Tuning an antibody Fv against Streptomyces arsenate reductase

The starting design is an antibody Fv that sits across several loops and helices of Streptomyces arsenate reductase, touching it with both VH and VL.

Target sequence: MSPMEIWINPACSKCRGALSLLDAEAAEYTVRRYLEDQPTEDEIRDVLDRLGLEPWDITRTQEAVAKELGVREWGREAKDREQWVAALASHPKLIQRPIITADDGSAVVARTDEAVRDALGRRPSA

Starting design: VH: QITLKESGPTLVKPTQTLTLTCTFSGFSDPISVMDFSWIRQPPGKALEWLASIDSFNFKAYNPSLKSRLTVTKDTSKNQVVLTMTNMDPVDTATYYCARIFDDSFDYWGQGTLVTVSS VL: DIQMTQSPSSLSTSVGDRVTITCRASQDIKDLLAWYQQKPGKAPKLLIYDASSLQSGVASRFSGSGSGTDFTFTISSLQPEDVATYFCQQDYDTPWTFGQGTKLEIK

Predicted complex (target, then binder):
């Protein structure tokens, strides 16, 4: 068990919108300020598994640090996953946000009201 | 209530170094967790991005000007500082500091006109 | 560097008219495009981010659309206070670059 968790960058309007909607719906949730409380590689692997996504799917390649690392030129095959995971852990600015881990243990990248409401509707199996 | 204000000289001679300071106030979060840019606009011309500094102190520079630019953040003074060496009359422009939010510039200072002339 | 080409360079139209400004990127920038309004002697003001998201406090007559390389900015019904120069800006890759601008005037 645990309430929903949401990974937040407070300087992101999508994050503020998600929090506002969760509050309006009286949802119980915890906040992770992931730029201050940086995720480990294992936490990133766990979130990717819950999302059903690959690390390159949640990498903000527009960040200047992404250009410095050359991530747009990296391979996107299974053998390349760990390079991307290491980059996300070392440079959490690269992580797309917000991410909600829902009550059923799945996750969504919740950049729209629809995605936030989808996460709210996800209930654990009885 | 959120305010960015550029300060520094308004007249600079060719070859001199320009130092501009952007002072921040009214923010609910400290500037240490924020991202900022310097942008200039020559009279009658398009905006040109100069430099940025992020919440992890990572600095990025426009490649065409990189050798002349330095950006730093002084969180104890709520300031971001731009230094530009070897000024030339073509560098005459209004210089802005701006906050980066959602990859865009959502708060801008009023700007300061810097004229480079003998 | 990603070049941003705006069209038209200037536009003169009447209060109440629909205004459309286009911006083309020299490469695919996904939806990472912003629109700004700049009045004479003033700093730019952010209107639209992520191609179509309206900035807080911005009037609903302003909108944006597009993705990839072709983007459109629309004022649904021009108001006198909308006289300004409008710029697009890509935030896909550094150096972040701006369009040359579209000067909008009232007939």
């Amino acid at each position: 068990m645990s309430p929903m968790e949401i990974w937040i960058n407070p300087a992101c309007s999508k994050c503020r919108g998600a929090l506002s909607l969760l509050d309006a719906e009286a949802a119980e949730y915890t906040v992770r300020r992931y730029l201050e409380d940086q995720p480990t590689e294992d936490e990133i692997r766990d979130v990717l598994d819950r999302l059903g996504l690959e690390p390159w799917d949640i990498t903000r390649t527009q960040e200047a640090v992404a250009k410095e690392l050359g991530v747009r030129e990296w391979g996107r095959e299974a053998k390349d996953r760990e390079q991307w995971v290491a980059a996300l852990a070392s440079h959490p600015k690269l992580i797309q946000r917000p991410i909600i881990t829902a009550d059923d243990g799945s996750a969504v990248v919740a950049r729209t009201d629809e995605a936030v409401r989808d996460a709210l509707g996800r209930r654990p199996s009885a | 209530q959120i305010t960015l204000k550029e300060s520094g000289p308004t007249l600079v001679k060719p070859t001199q170094t320009l130092t501009l300071t952007c002072t921040f106030s009214g923010f609910s979060d400290p500037i240490s967790v924020m991202d900022f840019s310097w942008i200039r606009q020559p009279p009658g011309k398009a905006l040109e991005w100069l430099a940025s500094i992020d919440s992890f102190n990572f600095k990025a520079y426009n490649p065409s000007l990189k050798s002349r630019l330095t950006v730093t953040k002084d969180t104890s003074k709520n300031q971001v500082v731009l230094t530009m060496t070897n000024m030339d009359p073509v560098d005459t422009a209004t210089y802005y500091c701006a906050r980066i939010f959602d990859d865009s510039f959502d708060y801008w200072g009023q700007g300061t006109l810097v004229t480079v002339s003998s | 560097d990603i070049q941003m080409t705006q069209s038209p360079s200037s536009l003169s139209t009447s209060v109440g008219d629909r205004v459309t400004i286009t911006c083309r990127a020299s490469q695919d920038i996904k939806d990472l495009l912003a629109w700004y309004q700049q009045k004479p002697g003033k700093a730019p003001k952010l209107l639209i981010y992520d191609a179509s998201s309206l900035q807080s406090g911005v009037a609903s007559r302003f909108s944006g659309s597009g993705s990839g390389t072709d983007f459109t900015f629309t004022i649904s019904s021009l108001q006198p206070e909308d006289v300004a120069t409008y710029f697009c800006q890509q935030d896909y890759d550094t150096p972040w670059t701006f369009g040359q601008g579209t000067k909008l005037e009232i007939k």

Every structure and every effect on binding described here is computed, not measured. Numbering is sequential along each chain; binder residues carry VH or VL, and all others belong to the target.

In CDR-H3, VH F101 lies against A11, C12, S13 and R16, while VH D102 hydrogen-bonds to S13. In CDR-H2, VH F56 covers L35, P92 and K93, and VH F58 rests on A64, V65 and E68. Salt bridges join VH D35 to K93, VH D103 to R60, VL D50 to R111, and VL D93 to K67 and R72. This design is the first reference, the best so far, from which a candidate is made and against which it is judged.

What happens with VH S55→Y + VH F101→I + VL T94→E? The candidate comes out far behind in the prediction. In the reference, VH S55 grazes K93, VH F101 covers the patch around C12, and VL T94 touches A64 and bonds through its backbone to K67. The candidate cannot be placed reliably on the target, so no new contacts reveal which swap is responsible.

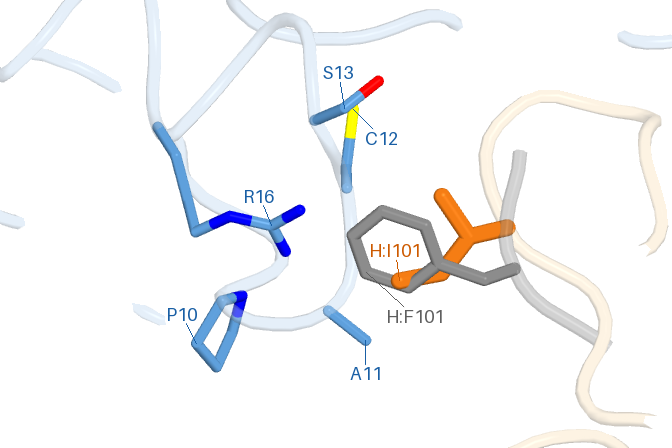
VH F101→I beside P10, A11, C12, S13 and R16, with the old side chain gray, the new one orange and target residues blue. The close-ups each come from a single predicted structure, whose polar contacts are dashed; some don't hold up in repeat predictions, and the text doesn't count them.

How does VH D29→E + VH F58→Y fare? Predicted affinity stays about level. VH D29 hardly reaches P10 and R33, whereas the longer glutamate forms a salt bridge with R33. VH Y58 keeps the ring's packing and adds a hydrogen bond to E68. These polar bonds may only repay the cost of displacing water, and neither swap is kept.

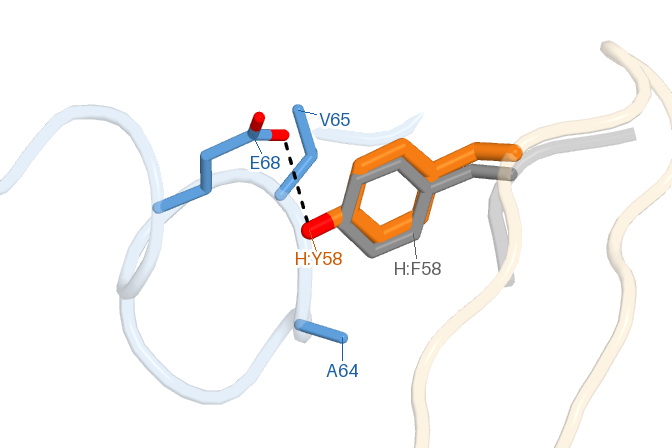
VH F58→Y with A64, V65 and E68.

What about VH A60→G + VL Y92→E? The modelled interaction gets weaker. VH position 60 only brushes A64 either way. In CDR-L3, VL Y92 packs against R72 and bonds to it through the backbone; glutamate replaces this with a salt bridge. VL D50 also switches from R111 to K14. Charge pairing may be a poor substitute for the ring, though glycine could also loosen CDR-H2.

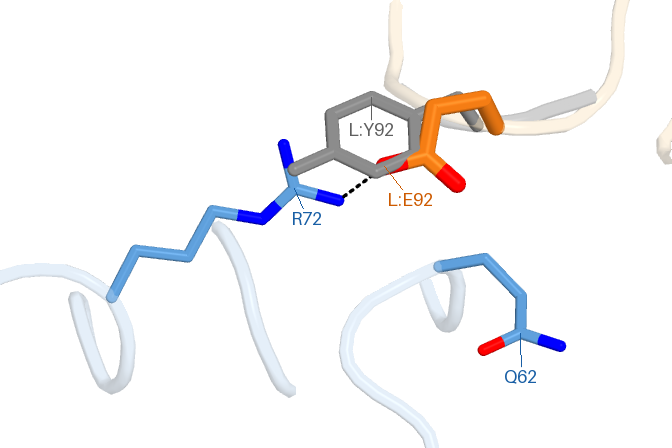
VL Y92→E with Q62 and R72.

What does VH D29→L + VH V33→Y do in CDR-H1? It is predicted to boost binding. Both old residues make only glancing contact. Now VH L29 settles on the nonpolar P10 and A11, while VH Y33 lies against E36 and hydrogen-bonds to it. A closer fit along these target loops plausibly explains the gain, and both swaps enter the reference.

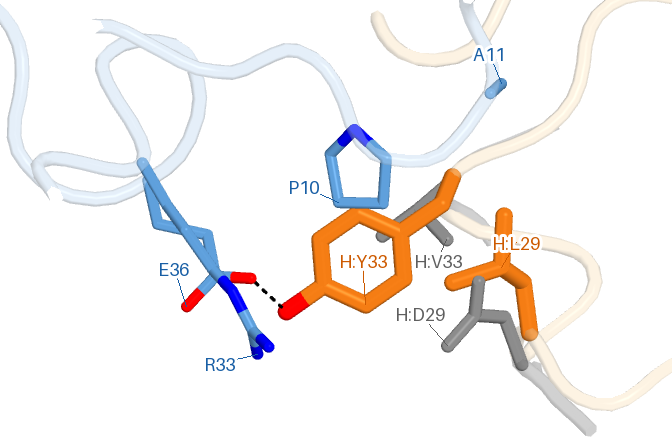
VH V33→Y + VH D29→L with P10, A11, R33 and E36.

Where does VL Y49→V + VL Y92→L lead? Predicted affinity decreases. The framework residue VL Y49 hydrogen-bonds to S13, which a valine side chain cannot do, and VL L92 gives up the tyrosine's hold on R72. Elsewhere, CDR-H2 gains contacts with A64, E68 and H91, but VH L29 leaves P10 and A11 and VH F56 leaves L35, suggesting that the Fv shifts.

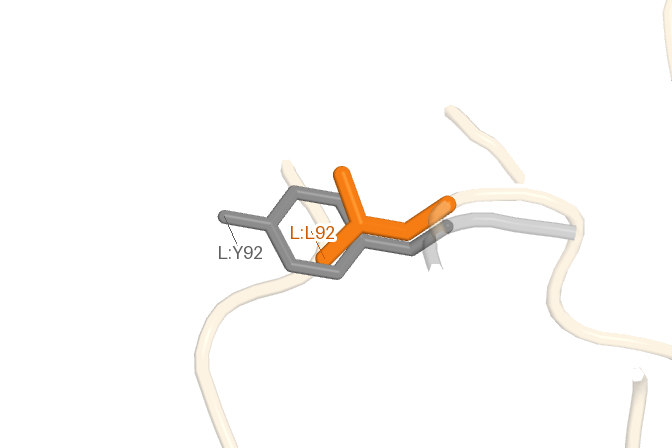
VL Y92→L, with the old binder laid onto the new pose and no target residue near enough to draw.

How does VL S53→D + VL D91→N compare? It comes out ahead in the prediction. In CDR-L2, the serine's hydrogen bond to K14 becomes a salt bridge, a natural match for lysine. VL position 91 skims Q62 before and after, and VL T94 loses its packing on A64. The bridge is the visible gain, but removing the charge of VL D91 may also matter. Both swaps are carried forward.

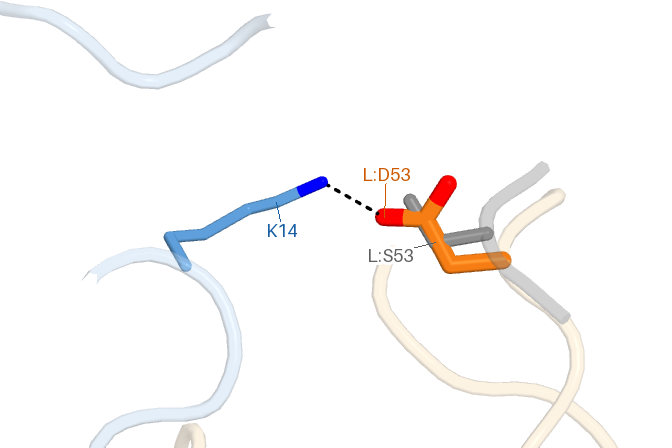
VL S53→D with K14.

What follows from VH Y33→V + VL N91→D? Restoring these starting residues is predicted to diminish binding. Valine loses the tyrosine's packing and hydrogen bond at E36 and merely grazes A11, while VL position 91 stays at the edge of Q62. The loss at E36 is the likelier cause, although the restored charge cannot be excluded.

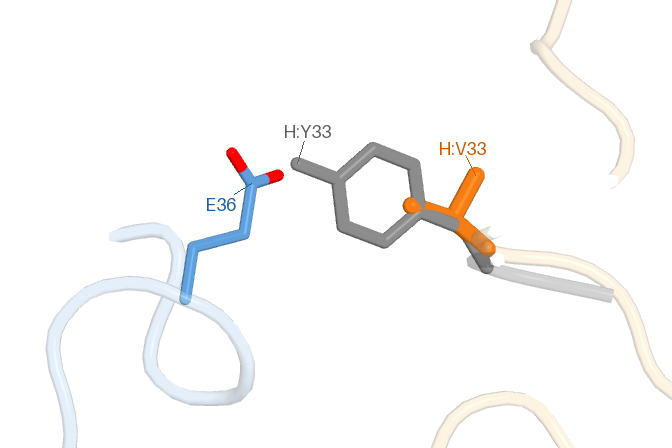
VH Y33→V with E36.

And VL Y49→D + VL D53→G? The modelled interaction gets much weaker. VL D49 still hydrogen-bonds to S13, but glycine has no side chain to pair with K14. Farther off, VH Y33 loses its bond to E36, VH D54 its packing on K93, and VH D102 its bond to the S13 backbone. New contacts from VH D102 to R97 and VL D93 to R72 apparently cannot compensate.

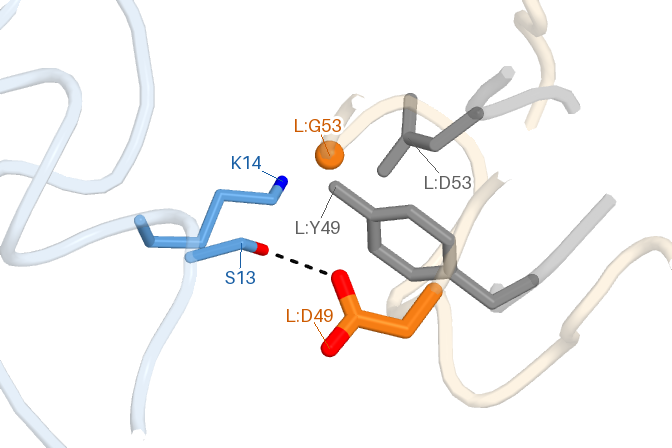
VL Y49→D + VL D53→G with S13 and K14.

What comes of VH F58→Y + VL K30→R + VL W96→H? Predicted affinity increases. VH Y58 leaves A64 but stays on V65 and E68 and hydrogen-bonds to H91. VL R30 bonds to Q62, where lysine had no lasting partner, and VL H96 drops the tryptophan's faint touch on Q62. Like charges approach too, VL R30 near R72 and VH D54 near E63. Since VH F58→Y earlier belonged to a neutral pair, credit goes to the combination, which becomes the reference.

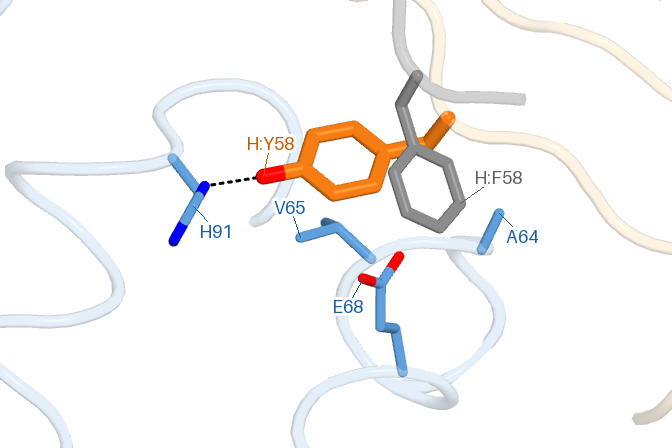
VH F58→Y with A64, V65, E68 and H91.

Does VH L29→N + VH S32→M change the picture? It is inferior by the score. Asparagine gives up leucine's packing on P10 and A11, while methionine lies against E36, which serine scarcely reached. Packing on C12 passes from VH F101 to VH D102. A polar amide probably suits the proline and alanine patch less well than leucine does.

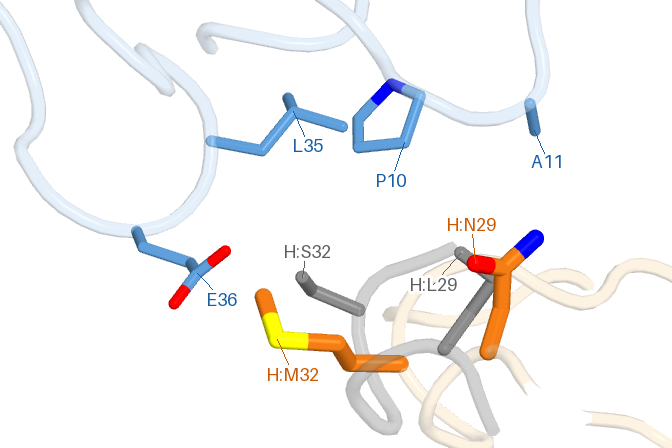
VH L29→N + VH S32→M with P10, A11, L35 and E36.

What is the effect of VH P30→K + VH D103→Q? Predicted affinity decreases sharply. Lysine finds no stable partner where proline brushed E36. Glutamine still rests on Q62 but lacks the aspartate's salt bridge to R60 and hydrogen bond to Q62. VH F101 also loses packing on R16, and VH D102 on S13, though the latter gains a bridge to R97. The aspartate seems worth its closeness to the acidic E63, but removing proline may also reshape CDR-H1.

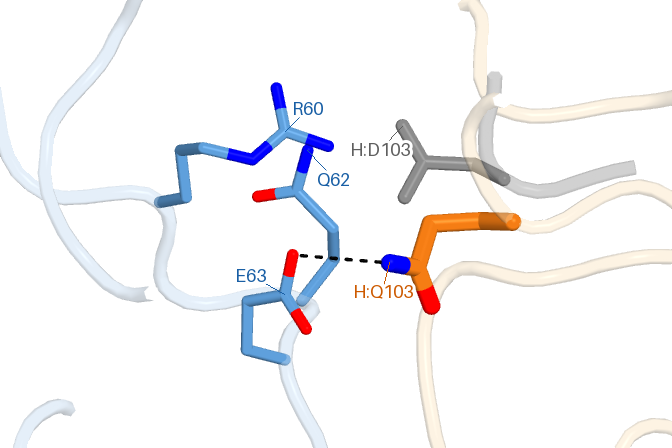
VH D103→Q with R60, Q62 and E63.

How about VH F101→L + VL R30→N? The prediction is essentially unchanged, so the reference stands. Leucine keeps A11 but loses C12 and R16. Asparagine loses the arginine's bond to Q62 and also removes a positive charge near R72. Either these contacts contribute little, or relief from repulsion offsets their loss.

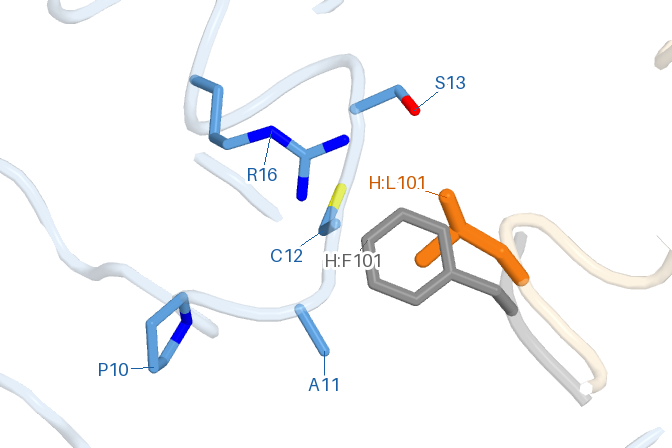
VH F101→L with P10, A11, C12, S13 and R16.

Where does VH Y58→F + VH D102→K land? Far behind in the prediction, with no dependable bound structure. The swaps remove the side chains that bond to H91 and S13. Earlier references accommodate VH F58, so suspicion falls on the lysine, which reverses a charge near the basic K14, R16 and R97.

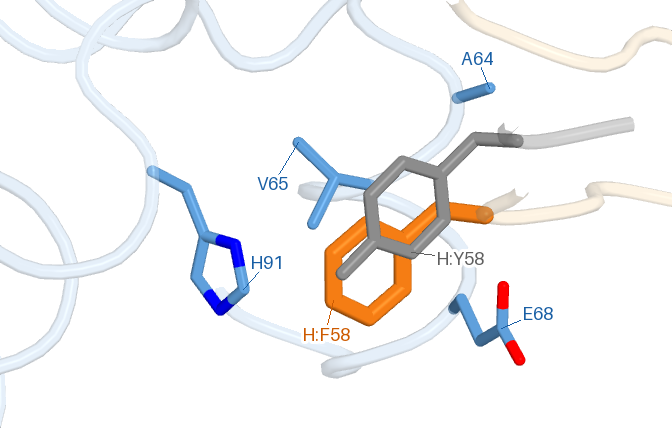
VH Y58→F with A64, V65, E68 and H91.

What does VH Y33→L + VL N91→D bring? The modelled interaction weakens. In this reference VH Y33 spans N9, P10, L35 and E36 and hydrogen-bonds to E36; leucine retains only packing on E36. VL position 91 remains marginal at Q62, while VH F56 gains P92 and VH D102 gains C12. Like valine, leucine seems to lack tyrosine's reach and hydroxyl, though both comparisons include VL N91→D.

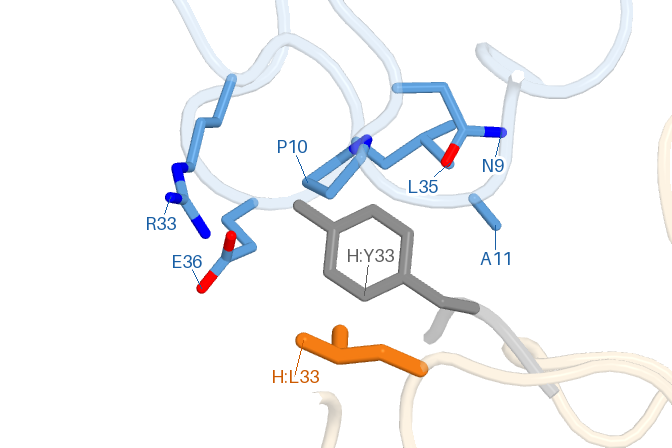
VH Y33→L with N9, P10, A11, R33, L35 and E36.

How does VL L32→V + VL D53→Y turn out? The pair is predicted to diminish binding. The shorter valine nearly loses leucine's contact with Q62, and tyrosine leans on K14 without the aspartate's salt bridge. VL D50 picks up a bridge to K14 and VH D102 gains C12 and R97, but these seem insufficient replacements.

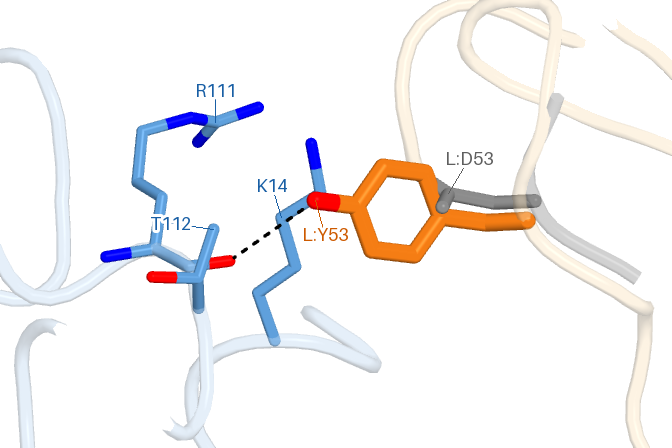
VL D53→Y with K14, R111 and T112.

What happens with VH D102→F + VL D53→N? The candidate is far inferior by the score. It removes the carboxylates that engage S13 and K14, and its placement is too uncertain for new contacts to be read. Losing both acids beside this basic patch is a plausible cause, as is the bulk of phenylalanine.

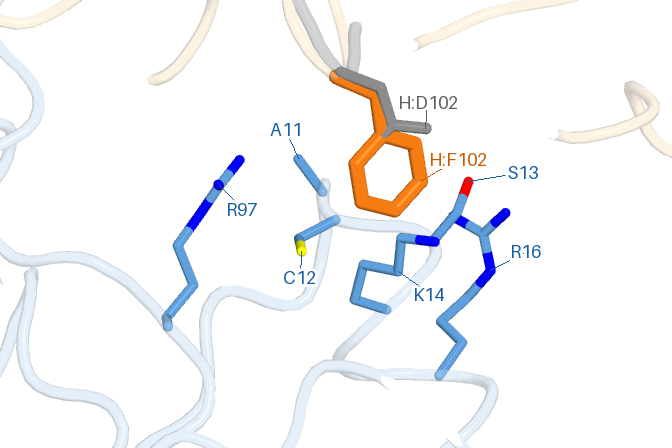
VH D102→F, laid onto the earlier design's pose, with A11, C12, S13, K14, R16 and R97.

The best design overall carries VH D29→L + VH V33→Y + VH F58→Y + VL K30→R + VL S53→D + VL D91→N + VL W96→H. It comes out far ahead of the start in the prediction, with a confidently modelled interface.

Its sequence: VH: QITLKESGPTLVKPTQTLTLTCTFSGFSLPISYMDFSWIRQPPGKALEWLASIDSFNYKAYNPSLKSRLTVTKDTSKNQVVLTMTNMDPVDTATYYCARIFDDSFDYWGQGTLVTVSS VL: DIQMTQSPSSLSTSVGDRVTITCRASQDIRDLLAWYQQKPGKAPKLLIYDASDLQSGVASRFSGSGSGTDFTFTISSLQPEDVATYFCQQNYDTPHTFGQGTKLEIK

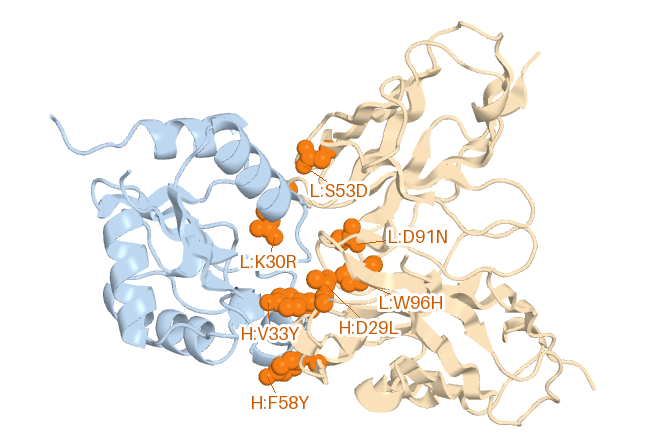
The whole final complex, with the target pale blue, the binder pale orange and side chains that differ from the start as orange spheres.

Against this target, the predictions favor acids facing the basic surface: VH D35 at K93, VH D103 at R60, VL D50 at R111, VL D53 at K14, and VL D93 at K67 and R72, with VH D102 hydrogen-bonding to S13. Around them they favor close packing, from VH L29 on P10 and A11, VH F56 on L35 and K93, and VL L32 on Q62. Tyrosines suit the partly polar patches, with VH Y33 at E36, VH Y58 at E68 and H91, VL Y49 at S13 and VL Y92 at R72.

Because swaps always come in groups, each preference is an inference. Above all, the predictions argue against replacing the aspartates at VH 102, VH 103 and VL 53. They also disfavor trading VH Y33 or VL Y92 for smaller side chains, and show that a new salt bridge does not guarantee stronger predicted binding.